Antibody Fv variants against the FtsQ POTRA domain

Target, the POTRA domain of cell division protein FtsQ from Alcanivorax borkumensis: YPIRKVGVDGVTDVRRQQQIETALAALVREENYFSVPLEEIYQQSQGLSWVEEVSVRRQWPDTVVLTVEER

Starting antibody Fv: VH: EVQLVESGGGVVQPGRSLRLSCAASGFTFSDYYMHWVRQAPGKGPEWVAVISGSDFFMHSADSVKGRFTISRDNSFNTLYLQMNSLGPEDTAVYYCARLSEEALESGSLFLFGFWGQGTLVTVSS VL: QSVLTQPPSVSGAPGQRVTISCTGSSSNIGAGESVHWYQQLPGRAPKLLIFDNNKRPSGVPDRFSGSKSGTSASLAITGLQTEDEAYYYCQSVLLSLNTAVFGGGTKVTVL

Predicted complex (target, then binder):
């Protein structure tokens, strides 16, 4: 059950979207549903200066979903 | 010259599924965010979903979340929309749209620079 | 119901000026979100006409102009021509859903 998709809700700026993609690509590639590092994904996303809050969850069988609240 | 050609529309019964395709040409497909936008008869457009150039990152409207899945195949320059559990409210012309190059200046992820001709989906009994 | 409200129609004679309003709220236009405008000719897909409130993409005549103030935006067409007869849609972002939102459209009729 490799991770195949990352859903990103709450981002309307193309530069900010690209920052998330850059921060998370290495964390999710070659991971599976059970091995994907959700806490590190949270910390990297939350650490972006424009992020007020982020939630991270898995969706069976192959998806990680971020819901982002911008500052 | 940018071209986007949608296909896969038709008449289906409620609860059924359809898969739409959008053939892209005239640009480097993998460089662009791609969207689906739909327009019900006599109504304004409604944004449906977006996918990154790398095909790994995506987001969809709440009205279709869990039912519709955007995807792409960059080796065949094709964008897809898998539509499940269709209802009458999904009746619309479905357009694929490319993120505008003006988005580099604007910063907006929601700027629809080129649209295809559309494909009609009708959900009726 | 459209989040952005537009009049259903406006009309003008050739050569005249028409304006189209787009009224939003504090959660979209009033929060500083840009407004974009699309022209949809009969039987055609929408075409980007104005972006970032008042900027024209290449190939759009300067008789099309846009503005934004408060929670509202306006598209103006000067020197109205018969080929301008179309539907016009405003578009912005709804911050609470982080999604694109469109107006219901305004039909411009050239008399």

The site comprised a strand (K5 to D9), the following loop (G10 to D13) and a helical face from V14 to about V28. Target residues carry no prefix, while binder residues are marked H: (heavy) or L: (light) and numbered sequentially along each chain. CDR-H2 lay along the strand, and CDR-H3 and CDR-L3 met around T12. All structures and binding changes here were computed, with nothing measured in the lab. Each round tested one swap on the baseline, the best design up to then.

In round 1, H:G107D rendered the binder far less potent in the prediction. The CDR-H3 glycine had made a backbone hydrogen bond with V14, and the variant could not be placed reliably. Glycine allows close approach and unusual backbone angles, so aspartate may have crowded or strained the loop.

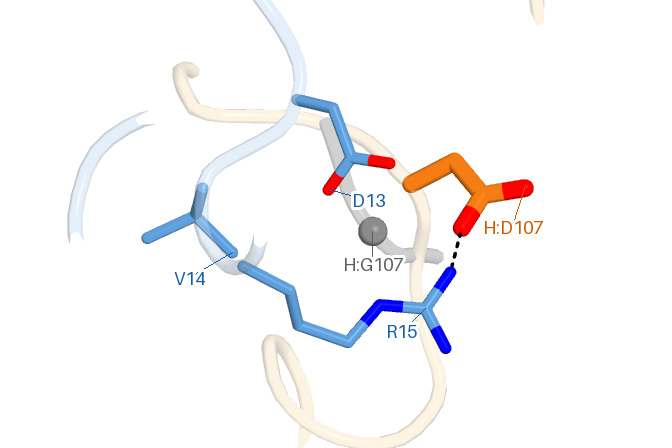
H:G107D near target D13, V14 and R15, with the old side chain gray, the new one orange and target residues blue. These views use one predicted model apiece and draw its polar contacts as dashes; only those that persist from model to model count as bonds in the text.

Round 2 put H:F57K on the binder, and predicted binding was sharply down against the baseline. This CDR-H2 ring had rested against V6, E21 and L24, between strand and helix. Lysine might in principle pair with E21, but no dependable pose emerged, suggesting that a charge suited this largely nonpolar spot poorly.

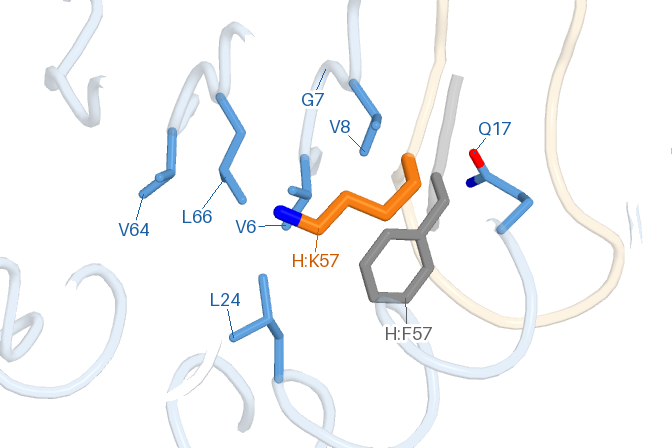
H:F57K laid onto the earlier pose, with target V6, V8, Q17 and L24.

Adding H:L109F in round 3 was expected to make binding much weaker. The CDR-H3 leucine had touched T12 and V14 and formed a backbone hydrogen bond with T12. The variant's placement was uncertain, perhaps because the rigid ring was too bulky for that close fit.

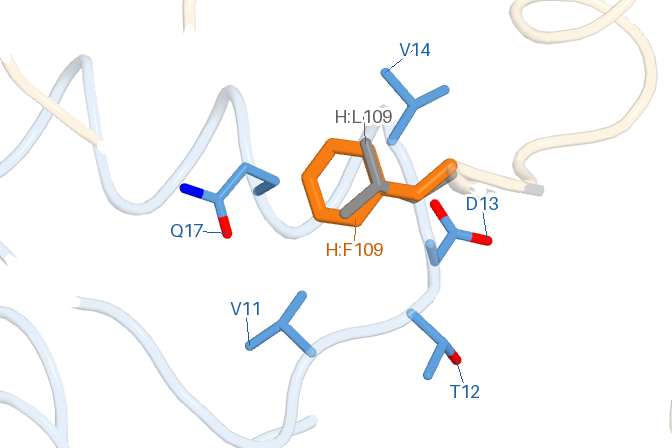
H:L109F beside target T12, D13 and V14.

The binder with L:N98F, in round 4, was a far weaker predicted hit than the baseline. The small, polar asparagine of CDR-L3 had sat against G10 and T12. Phenylalanine gave no trustworthy complex and may have found too little room along the target loop.

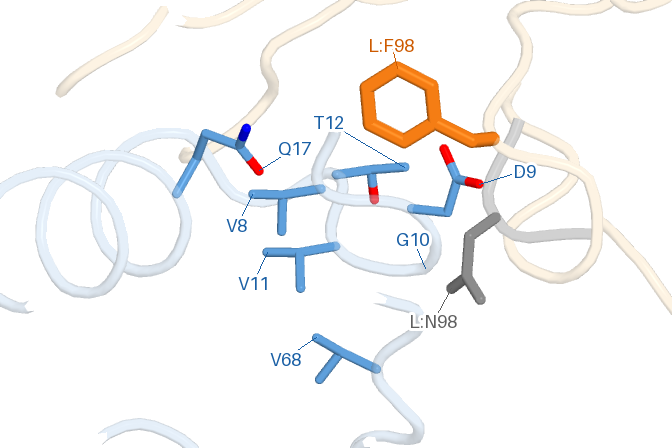
L:N98F beside target G10, V11 and T12.

Following H:M58L in round 5, the binder was predicted to bind more tightly, and it became the baseline. Both side chains lay against K5, and both residues made CDR-H2 backbone hydrogen bonds with V6 and V8. The unchanged contacts did not explain the gain, though the less flexible leucine may have steadied the pairing with the strand.

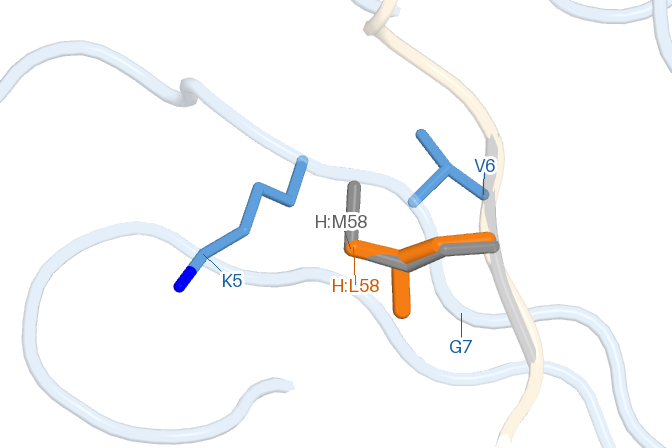
H:M58L along target K5, V6 and G7.

Round 6 retried H:F57K, now alongside H:L58, and the computed consequence was greatly weakened binding. A ring that had contacted V6, E21 and L24 again gave way to a variant with no reliable pose. The improved neighbor did not make lysine tolerable.

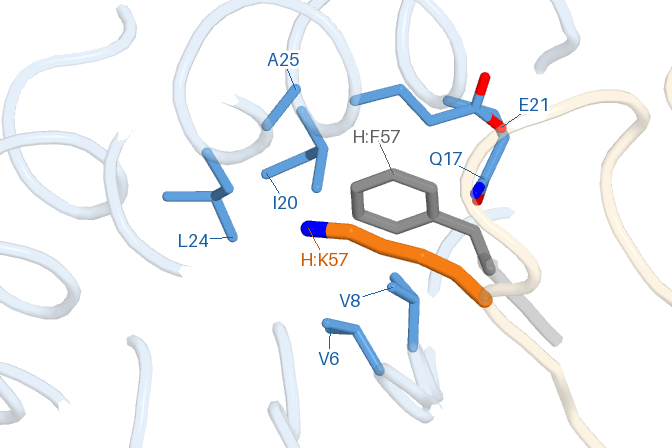
H:F57K laid onto the earlier pose, with target V6, E21, L24 and A25.

In round 7, H:F57M rendered the binder much less potent, as modelled. Methionine kept the position nonpolar, yet no convincing arrangement replaced the ring's contacts with V6, E21 and L24. Hydrophobicity alone seemed insufficient, and a broad, flat side chain probably mattered.

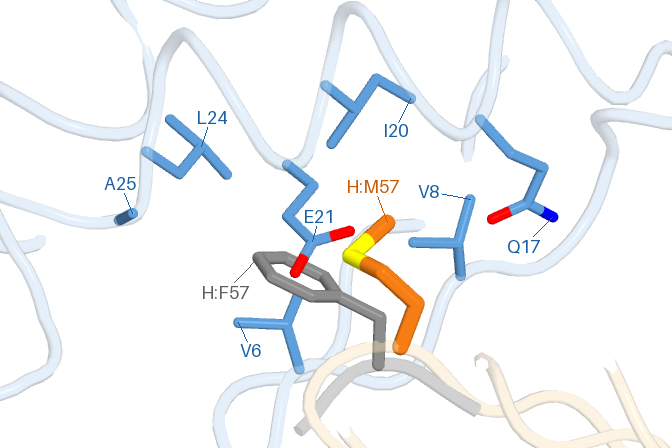
H:F57M among target V6, E21, L24 and A25.

With H:F56D in round 8, predicted binding dropped steeply. This CDR-H2 phenylalanine had lain against I3, R4, V6 and V28, with a backbone hydrogen bond to V6. The aspartate variant's position was unresolved. Despite R4 and K5 nearby, a short, charged group was probably a poor cover for the nonpolar residues.

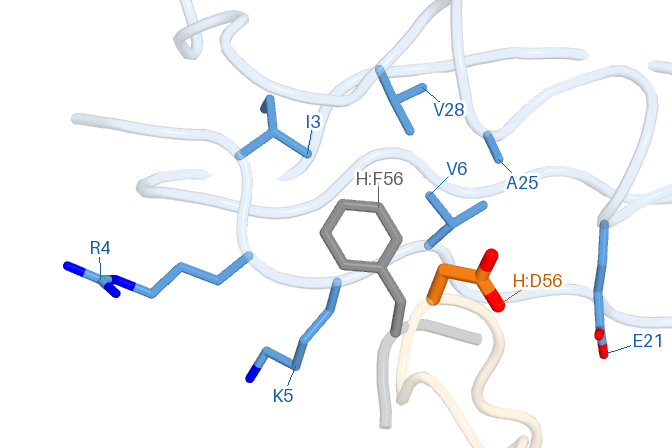
H:F56D laid onto the earlier pose, with target I3, R4, V6 and V28.

Adding H:F56L in round 9 was expected to make binding tighter, and the swap was carried forward with H:M58L. Leucine kept both the contact and the backbone bond with V6, trading I3, R4 and V28 for K5 and A25. H:F57 also reached A25, suggesting that the smaller side chain let both residues settle against the helix.

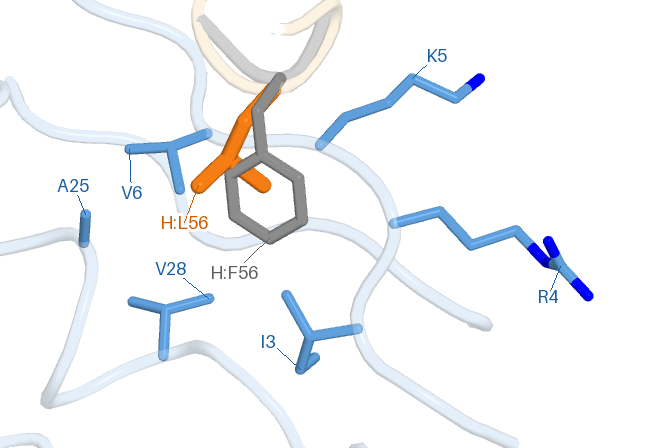
H:F56L among target R4, K5, V6, A25 and V28.

Round 10's binder, with H:L109I, was a much weaker hit in the prediction. Isoleucine retained the backbone bond and contact with T12 but lost V14. Elsewhere H:F57 gained V8, while H:Y33 no longer nestled against E21 and H:L56 lost K5 and A25. Branching next to the backbone may have shifted the whole binder. Together with round 3, this suggested a need for leucine's particular shape.

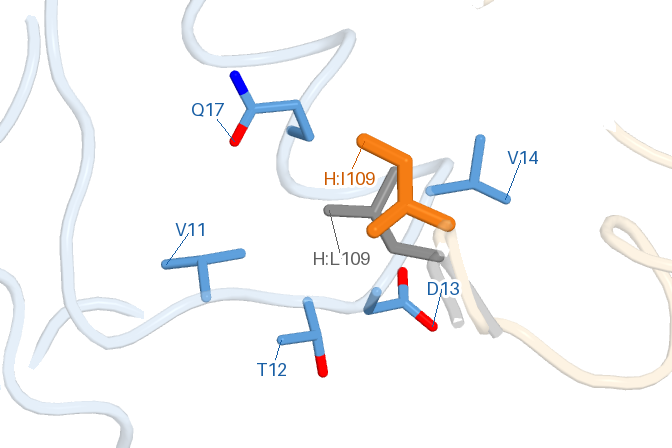
H:L109I beside target T12, D13 and V14.

Following H:L56I in round 11, the binder was predicted to bind far less tightly. Isoleucine kept K5, V6 and the backbone bond, but both it and H:F57 lost touch with A25. The two isomers are equally large, so isoleucine's earlier branch point probably spoiled the fit to the helix.

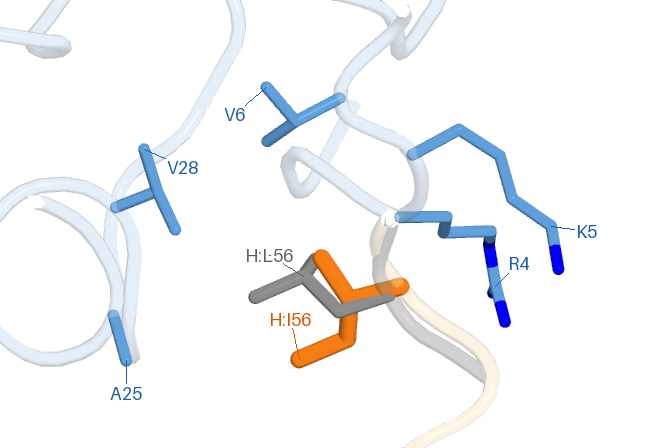
H:L56I among target K5, V6, A25 and V28.

The modelled consequence of H:L58R in round 12 was severely weakened binding. Leucine had lain against K5 while its backbone bonded to V6 and V8, whereas the arginine variant could not be positioned with confidence. A positive charge beside K5 may have been repelled, which the neutral methionine and leucine would have avoided.

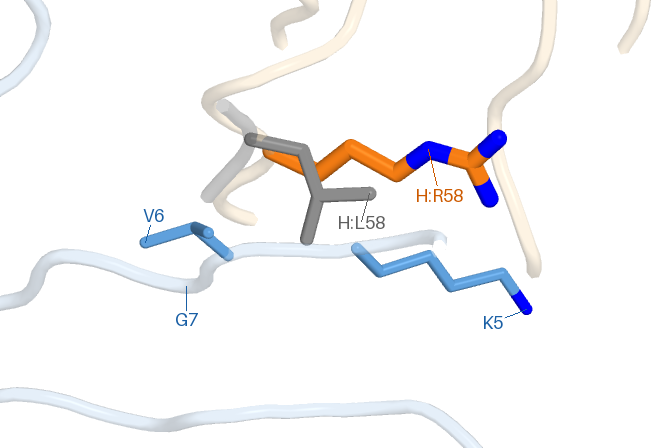
H:L58R along target K5, V6 and G7.

In round 13, L:V93L rendered the binder more potent by prediction, and it joined H:M58L and H:F56L in the baseline. This CDR-L3 position touched only T12 before and after. The longer leucine may have fitted more snugly, but the contacts offered no clear explanation. H:L109 even lost V14, so that loss alone was unlikely to account for round 10.

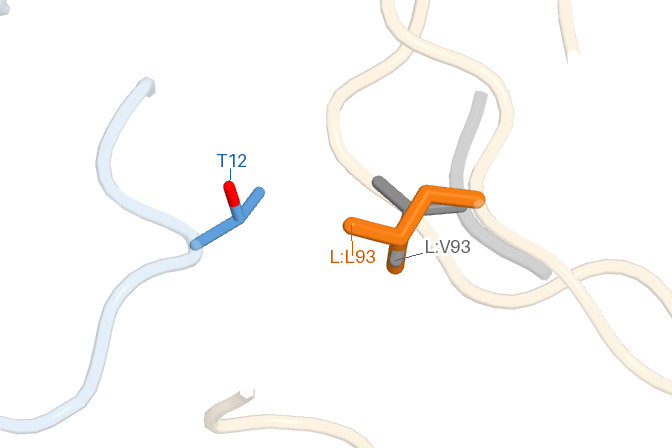
L:V93L next to target T12.

Round 14 put H:F57W on the binder, and computed binding was down against the baseline. Tryptophan kept V6, E21, L24 and A25 and added V8, but H:L56 lost A25. The setback was milder than those with lysine or methionine, consistent with a spot that preferred an aromatic ring but was crowded by a larger one.

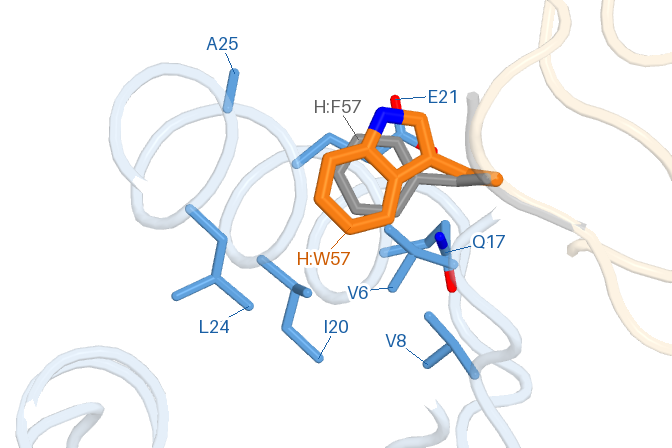
H:F57W among target V6, V8, E21, L24 and A25.

Adding H:L56F in round 15, a return to the starting residue, was expected to make binding weaker. The baseline's leucine touched K5, V6, A25 and, by then, R29. Phenylalanine kept R29 and the backbone bond to V6, but exchanged the other contacts for R4 and V28, and H:F57 lost A25. This mirrored round 9 and again pointed to fit around A25.

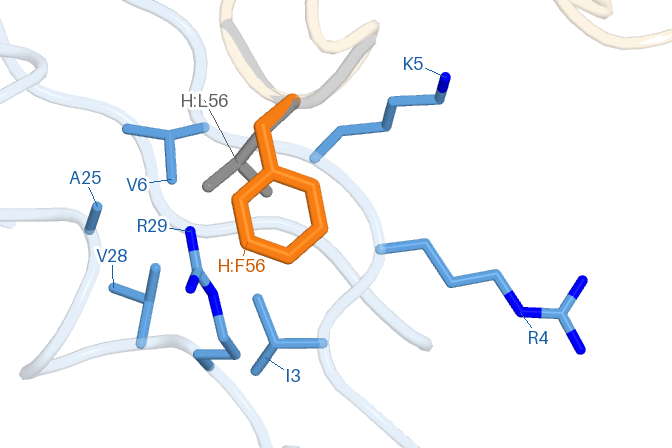
H:L56F among target R4, K5, V6, A25, V28 and R29.

The best design overall came from round 13 and carried H:F56L/H:M58L/L:V93L. It was predicted to bind far better than the start, with a confidently modelled interface.

Final Fv: VH: EVQLVESGGGVVQPGRSLRLSCAASGFTFSDYYMHWVRQAPGKGPEWVAVISGSDLFLHSADSVKGRFTISRDNSFNTLYLQMNSLGPEDTAVYYCARLSEEALESGSLFLFGFWGQGTLVTVSS VL: QSVLTQPPSVSGAPGQRVTISCTGSSSNIGAGESVHWYQQLPGRAPKLLIFDNNKRPSGVPDRFSGSKSGTSASLAITGLQTEDEAYYYCQSLLLSLNTAVFGGGTKVTVL

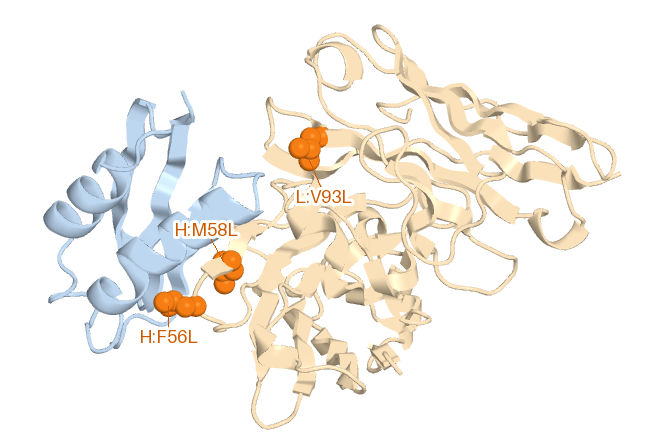
The final complex, with the target pale blue, the binder pale orange and side chains that differ from the start as orange spheres.

Along the strand, the predictions favored CDR-H2 backbone bonds to V6 and V8, with leucine at H:56 reaching A25, phenylalanine at H:57 covering V6, E21, L24 and A25, and a neutral leucine at H:58 beside K5. Around T12 and V14, they favored glycine at H:107, leucine at H:109 and L:93, and asparagine over phenylalanine at L:98. The final model also held hydrogen bonds from H:Y33 to E21, H:H59 to D9 and the H:L104 backbone to R15, a salt bridge from H:K65 to D9, and H:F110 against T12, though none of these positions was varied. The predictions argued against the charged residues tried at H:56, H:57, H:58 and H:107, isoleucine or phenylalanine at H:56 and H:109, and methionine or tryptophan at H:57.